# Designing a minibinder for a biotin carboxyl carrier protein

The target is the biotin carboxyl carrier protein subunit of acetyl-CoA carboxylase from an unclassified Roseovarius, possibly just one domain of it.

Target sequence: MARTEITATVTGSVWEVPVSVGDSVLEGDELVVAEAMKMEIAIAATVSGTVVELRVAKDDEIEEGAVIAVIES

Starting design, an 81-residue minibinder: SLPPGAEIAFAQNREEVKIILVVRFRGRTYFYDLEELARRAPDLARELVSSPQFDKFVARIWRAGDPRLIARVRELFRLVQ

The two are predicted to dock like this:
Amino acid sequence: MARTEITATVTGSVWEVPVSVGDSVLEGDELVVAEAMKMEIAIAATVSGTVVELRVAKDDEIEEGAVIAVIES
Amino acid sequence: SLPPGAEIAFAQNREEVKIILVVRFRGRTYFYDLEELARRAPDLARELVSSPQFDKFVARIWRAGDPRLIARVRELFRLVQ
């Protein structure tokens, strides 16, 4: 089984986390929606699999490059 | 066409009422007005808006319910026909 770390593509705050640990996701599914620069920017799964970690919640601050989720495939 | 290794995402800007293509490539993040892209590179825009990832974004726009952004999504589909 492979684990893929999903990293934040922008610095900002978490607007929405539409998934939970244990969910099955497809590549492209929105894992976290960040608010930055007056935009609501999705951070998407880069692989299909199961969400085994979520490291952020709504209203958290996130930094570009930080791991926000882990997908096991 | 996007370069290999590019990661994409979609965003809305509620203040300017725009749909944004977000591209991450080689450690940098770029922002493009997707309607402008559709006018300049319609084949690329059509590919992007036909993707399952864009369908998930559209669902988020509809769920949020802002009619101005819904109208922008409808115009985007019209531009790439």

The site centers on the target strand that runs from M39 to A42. Nearby loops supply target T9, V10, K38 and E64, and an acidic patch holds target E16, E27, D29 and E30. In the starting design, the binder's first strand pairs with that target strand through backbone hydrogen bonds, F10 to target A42 and Q12 to target E40. The binder's second and third strands lie against target M39, I41 and T9, while its third helix faces the acidic patch.

All structures and binding outcomes here are computed, not measured. Each candidate is built on the best design so far, called the working design, and compared with it.

## 1. R24Y

Relative to the working design, R24Y seems to leave predicted complex formation unaffected. Binder R24, on the second strand, rests against target T9 and E64 and forms a salt bridge with E64. Tyrosine gives up the bridge but still covers both residues, and binder A11 picks up contact with target M39. Covering this spot may matter more than pairing its charge. The working design keeps R24.

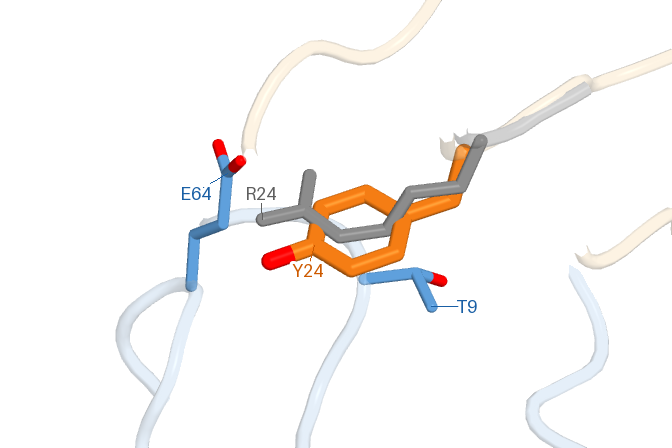
R24Y beside target T9 and E64, with the old side chain in gray, the new one in orange and target residues in blue. In every panel, a dashed line is a polar contact in that particular model; the text counts only contacts that most of the models share.

## 2. K56R + R60E

K56R + R60E greatly weakens predicted affinity for the target. Both positions are on the binder's third helix, where K56 pairs with target D29, and R60 pairs with target E30 while leaning on V33. The candidate cannot be placed reliably on the target, so its contacts are unknown. K56R conserves charge, whereas R60E points an acid at an acidic surface. Repulsion is a plausible cause, though neither change is tested alone. Both are dropped.

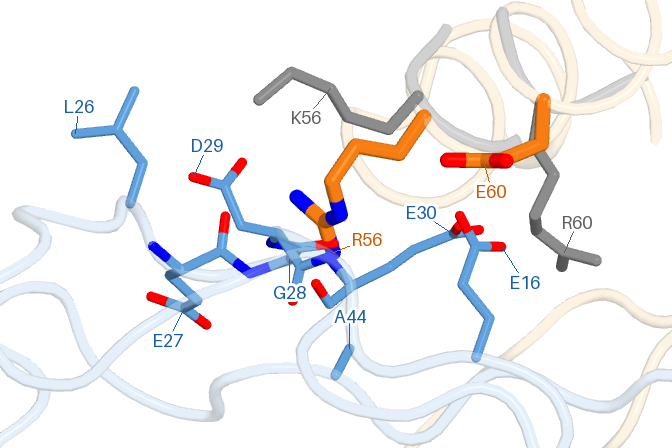
K56R and R60E laid onto the working design's pose, near target E16, E27, D29 and E30.

## 3. N13Y + R24T + R60H

The modelled effect of N13Y + R24T + R60H is a large reduction in target engagement. In the working design, binder N13 touches target M39 from the first strand, R24 covers target T9 and E64, and R60 bridges to target E30. No trustworthy arrangement of the new complex emerges. Threonine is much shorter than arginine, histidine is shorter and mostly neutral, and tyrosine adds bulk beside the paired strands. Any of these could contribute, and none is kept.

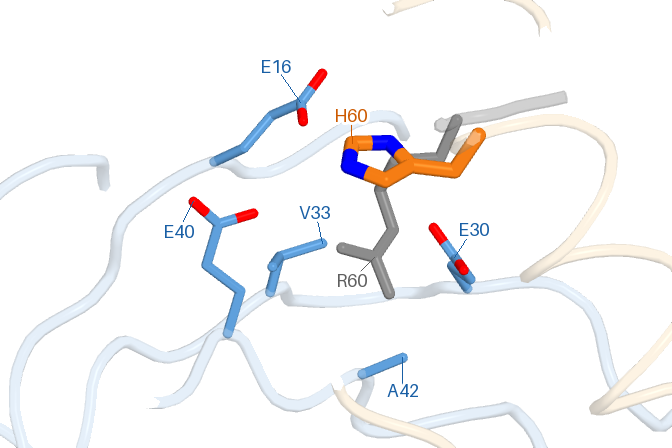
R60H with target E16, E30, V33, E40 and A42.

## 4. V22E + R63L

Carrying V22E + R63L, the binder is predicted to bind far worse than the working design. Binder V22, on the second strand, sits against target I41, and binder R63, on the third helix, forms a salt bridge with target E16. The binding geometry becomes too uncertain to read. The pair puts a charge at a hydrophobic contact and removes one that faces an acid, so either change could be costly. The working design stays as it is.

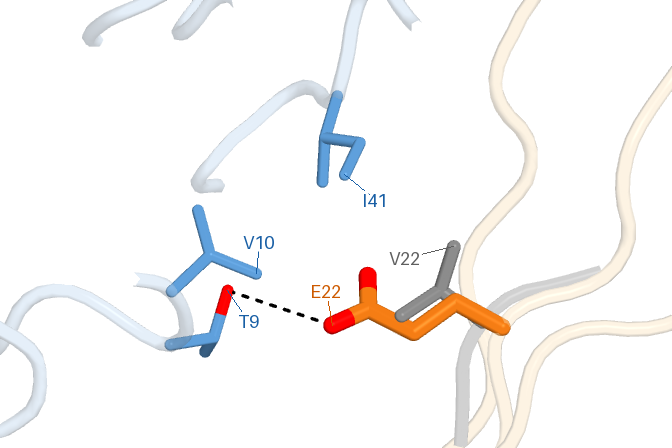
V22E next to target T9, V10 and I41.

## 5. I70Q

Relative to the working design, I70Q makes the predicted interaction with the target stronger. Position 70 is on the binder's fourth helix, and neither isoleucine nor glutamine there makes lasting contact with the target. The one contact gained is elsewhere, between binder A9 and target A42. An indirect adjustment of the fold is possible, but the contacts do not establish a cause. I70Q joins the working design.

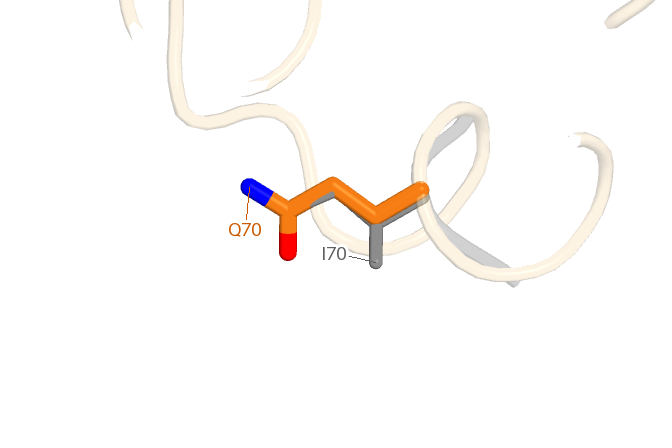
I70Q, with no target residue close enough to be drawn.

## 6. Q12E + R14K + R60N

Q12E + R14K + R60N seems to strongly disfavor complex formation in the prediction. Binder Q12 hydrogen-bonds to target E40, binder R14 reaches the same acid from the nearby loop, and binder R60 pairs with target E30. The candidate settles into no dependable position. Q12E would set one carboxylate beside another, and R60N removes a positive charge from the acidic patch. Both look less suitable than the conservative R14K, although their effects cannot be separated. All three are discarded.

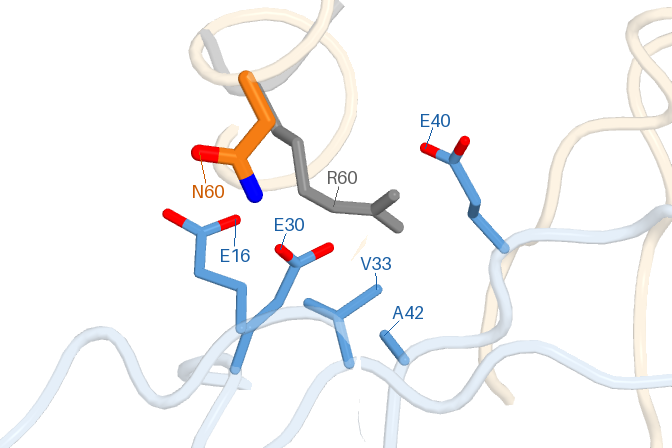
R60N laid onto the working design's pose, with target E16, E30, V33, E40 and A42.

## 7. A11G + E15D

A11G + E15D improves predicted affinity for the target. Binder A11, in the pairing strand, rests on target I41, whereas glycine only grazes E40 and I41. In the binder's loop, E15 by now hardly reaches target K38, and the shorter aspartate forms a salt bridge with it.

The surrounding contacts shift too. Binder E7 trades contact with target T46 for a hydrogen bond to T7, and binder A9 moves from target A42 to T9. Binder V22 gains target V10, while binder Q12 lies less closely against target E40. Removing the methyl group may let the strand settle differently, but the gain belongs to the pair. Both changes are carried forward.

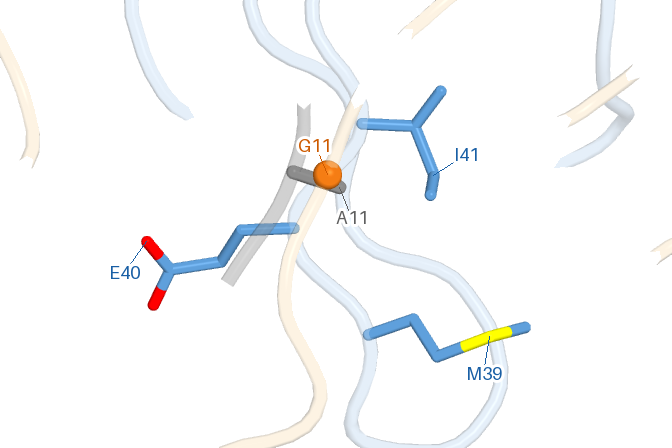
A11G alongside target M39, E40 and I41.

## 8. F31W + Q53L + R60K

With F31W + Q53L + R60K, computed target engagement falls far below that of the working design. On the binder's third strand, F31 contacts target V10 and M39, and tryptophan extends this to A36 and I41. On the third helix, L53 keeps the contact that Q53 makes with target G28 but loses A44. Binder K60 preserves the salt bridge to target E30 but no longer reaches V33.

A broader aromatic contact and a conserved charge are therefore not enough in this combination. The helix may fit less well, or the larger ring may crowd the site. The candidate is set aside.

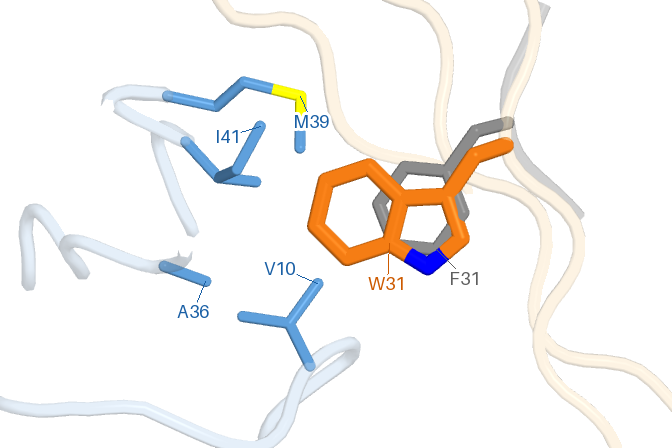
F31W among target V10, A36, M39 and I41.

## 9. R14H + V22M

The binder carrying R14H + V22M is expected to bind much worse than the working design. Binder H14 replaces the salt bridge to target E40 with a hydrogen bond and close packing. Binder M22 still touches target I41 but exchanges V10 for T9.

Around target T9, binder A9 loses its contact and binder T29 loses its hydrogen bond to the backbone. The bond from binder E7 to target T7 also goes. New contacts from binder Q12 to target E40 and binder R24 to target E64 do not compensate. The longer methionine may disturb the fit at this loop, though it is not tested alone. Neither change is kept.

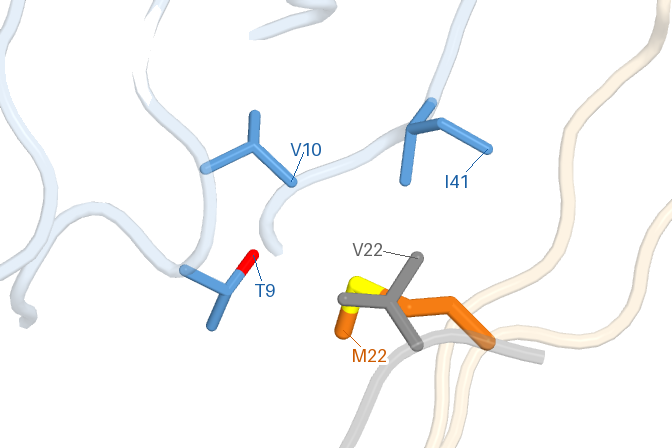
V22M near target T9, V10 and I41.

## 10. A9R + F10M

Relative to the working design, A9R + F10M makes the predicted interaction much weaker. Binder A9 fits against target T9, and the backbone of binder F10 bonds to target A42. No reliable bound structure is obtained. Arginine may be too large for the space alanine occupies. Methionine can make the same backbone bond as phenylalanine, but might support the strand differently. The working design retains A9 and F10.

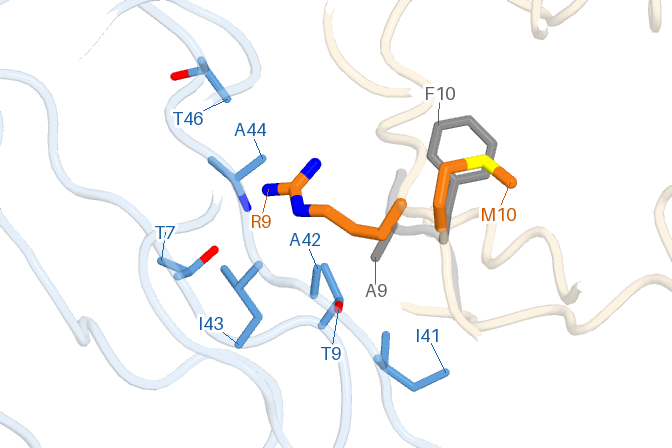
A9R and F10M beside target T7, T9, T46 and the stretch from I41 to A44.

## 11. V17A + V49M + D55L

V17A + V49M + D55L seems to favor predicted complex formation. The positions lie on the binder's second strand, second helix and third helix, respectively, and none holds a steady contact with the target before or after. Binder R60 gains a salt bridge to target E16 and loses contact with V33. Binder N13 leaves target M39, and binder Q53 leaves target G28.

Removing an acid at position 55 could suit the negatively charged target, or the binder's own packing could shift. The contacts single out no cause, and all three changes enter the working design.

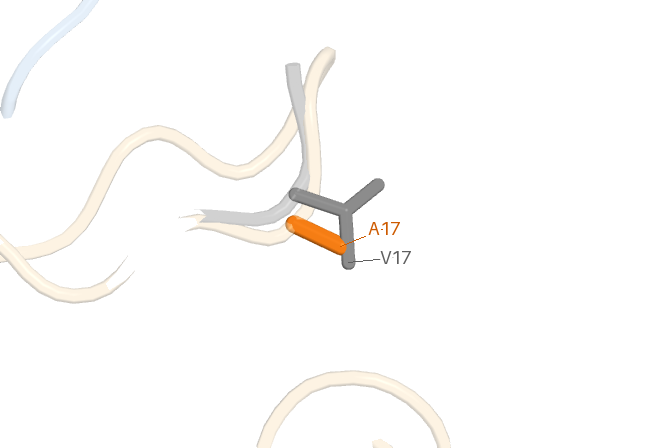
V17A, with no target residue near enough to be shown.

## 12. R14T

R14T leaves predicted affinity about as it is. Binder R14 forms a salt bridge with target E40, while the short threonine merely brushes target K38. The bridge from binder R60 to target E16 also disappears. Both bridges thus appear dispensable in this setting, perhaps because exposed charges are nearly as well satisfied by water. R14 stays in the working design.

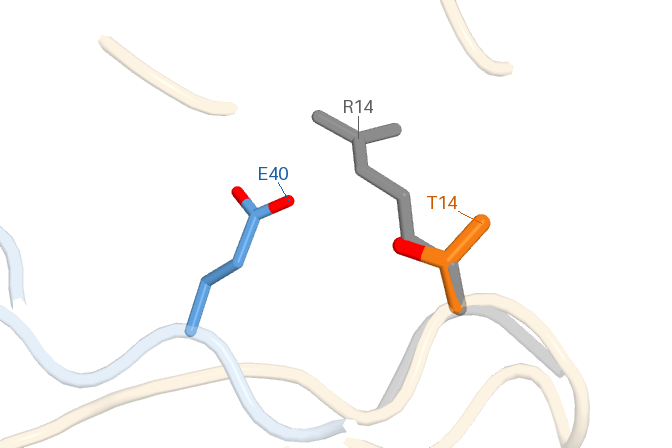
R14T near target E40.

## 13. R24L + T29Y

R24L + T29Y sharply reduces modelled engagement of the target. Binder L24 keeps contact with target T9 and E64, much as tyrosine does in candidate 1. The clearer difference is on the third strand, where binder T29 hydrogen-bonds to target E64 and the backbone of T9. Tyrosine lies against E64 and makes neither bond.

Binder F31 also loses target V10 and binder R60 loses target E16, while binder Q12 and R14 draw closer to target E40. The loss of threonine's well-placed hydroxyl is the likelier explanation, without being isolated. Both changes are dropped.

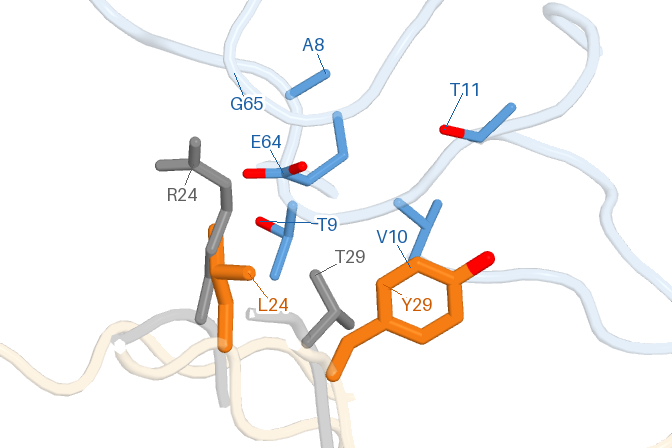
R24L and T29Y with target A8, T9, V10, T11, E64 and G65.

## 14. Q53E

Carrying Q53E, the binder is predicted to bind far worse than the working design. Binder Q53 rests on target A44. Glutamate is almost the same size, but it loses that contact and brings a negative charge close to target E27. Added contacts from binder P52 to target E27 and binder R14 to target E40 do not offset this.

The bridge from binder R60 to target E16 goes as well, but candidate 12 tolerates that loss. Repulsion from the acidic patch is the more convincing inference, and Q53 is retained.

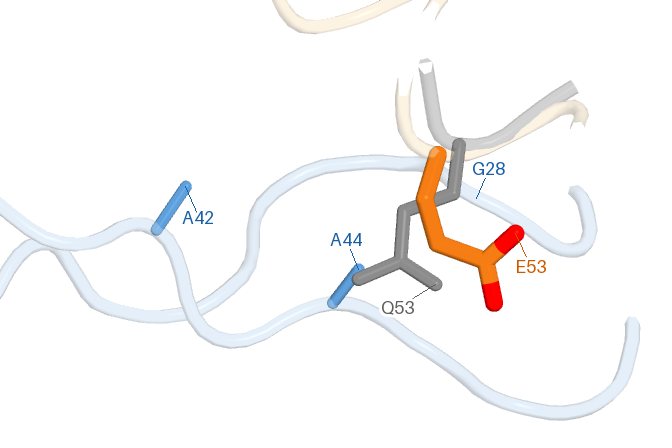
Q53E with target G28, A42 and A44.

## 15. D15Q

D15Q makes the predicted interaction neither stronger nor weaker. In the current working design, binder D15 has only a glancing contact with target K38, and glutamine has the same. The salt bridge seen in candidate 7 has not persisted, which may be why removing the charge costs so little. The working design keeps D15.

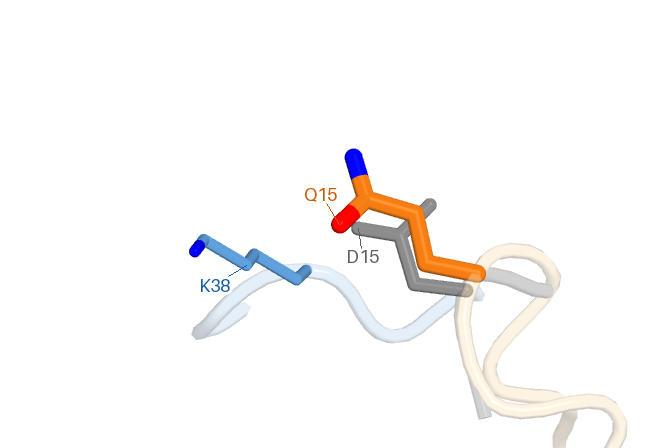
D15Q beside target K38.

## 16. E7D + R14K + R24K

E7D + R14K + R24K seems to heavily disfavor complex formation in the model. All three changes conserve charge but shorten reach. On the first strand, binder D7 loses the hydrogen bond that E7 makes to target T7. Binder K14 keeps the bridge to target E40, and binder K24 still touches target E64 but not T9.

Binder T29 also loses its bond to the backbone of target T9. Binder R60 trades target E16 for E40 and regains V33, and binder Q12 moves against target E40. As in candidates 9 and 13, a large drop accompanies a looser hold around target T9, which suggests that this loop matters. The changes are not adopted.

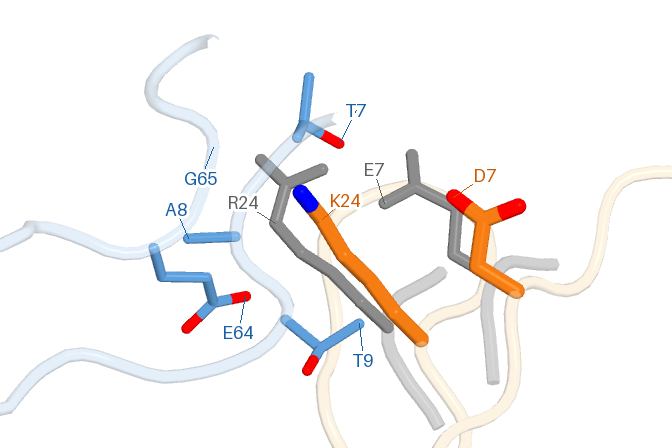
E7D and R24K with target T7, A8, T9, E64 and G65.

## The final design and what the target favors

The best design overall is candidate 11, which carries A11G + E15D + V17A + V49M + D55L + I70Q. It is predicted to bind far better than the starting design, with a confidently modelled interface. Four of its six changes make no steady contact with the target, so part of the gain appears to be indirect.

Final sequence: SLPPGAEIAFGQNRDEAKIILVVRFRGRTYFYDLEELARRAPDLARELMSSPQFLKFVARIWRAGDPRLQARVRELFRLVQ

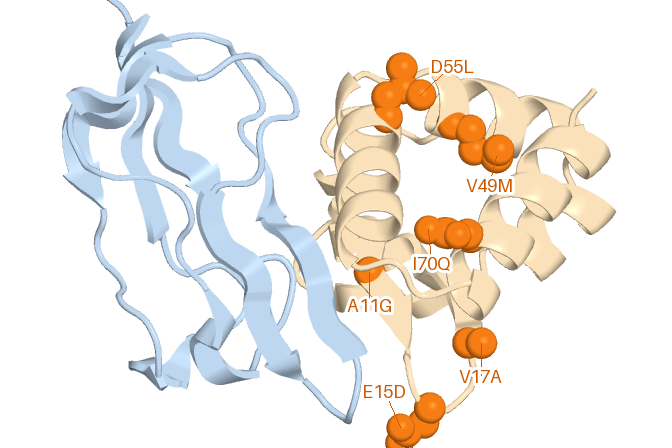
The whole final complex, with the target in pale blue, the binder in pale orange and side chains that differ from the start as orange spheres.

The predictions favor a binder strand paired with target E40 and A42 through the backbones of Q12 and F10, with small residues at binder positions 9 and 11. Beside it, binder I20, V22 and F31 cover target V10, M39 and I41 with hydrophobic side chains. Candidates with a charge at position 22, or more bulk at 9, 22 or 31, fare poorly, though always alongside other changes.

Around target T7, T9 and E64, the predictions favor the reach of binder E7, the small hydrogen-bonding T29, and a side chain at position 24 large enough to cover T9 and E64, as arginine or tyrosine does. Binder positions 14 and 15 are more forgiving, each accepting a neutral polar residue.

Facing the acidic patch, the favored helix carries neutral Q53 and positive K56 and R60. Every candidate that replaces R60 does much worse, even with lysine, although none changes it alone. The clearest thing to avoid is an acid pointing at this patch, since Q53E by itself causes a large predicted loss.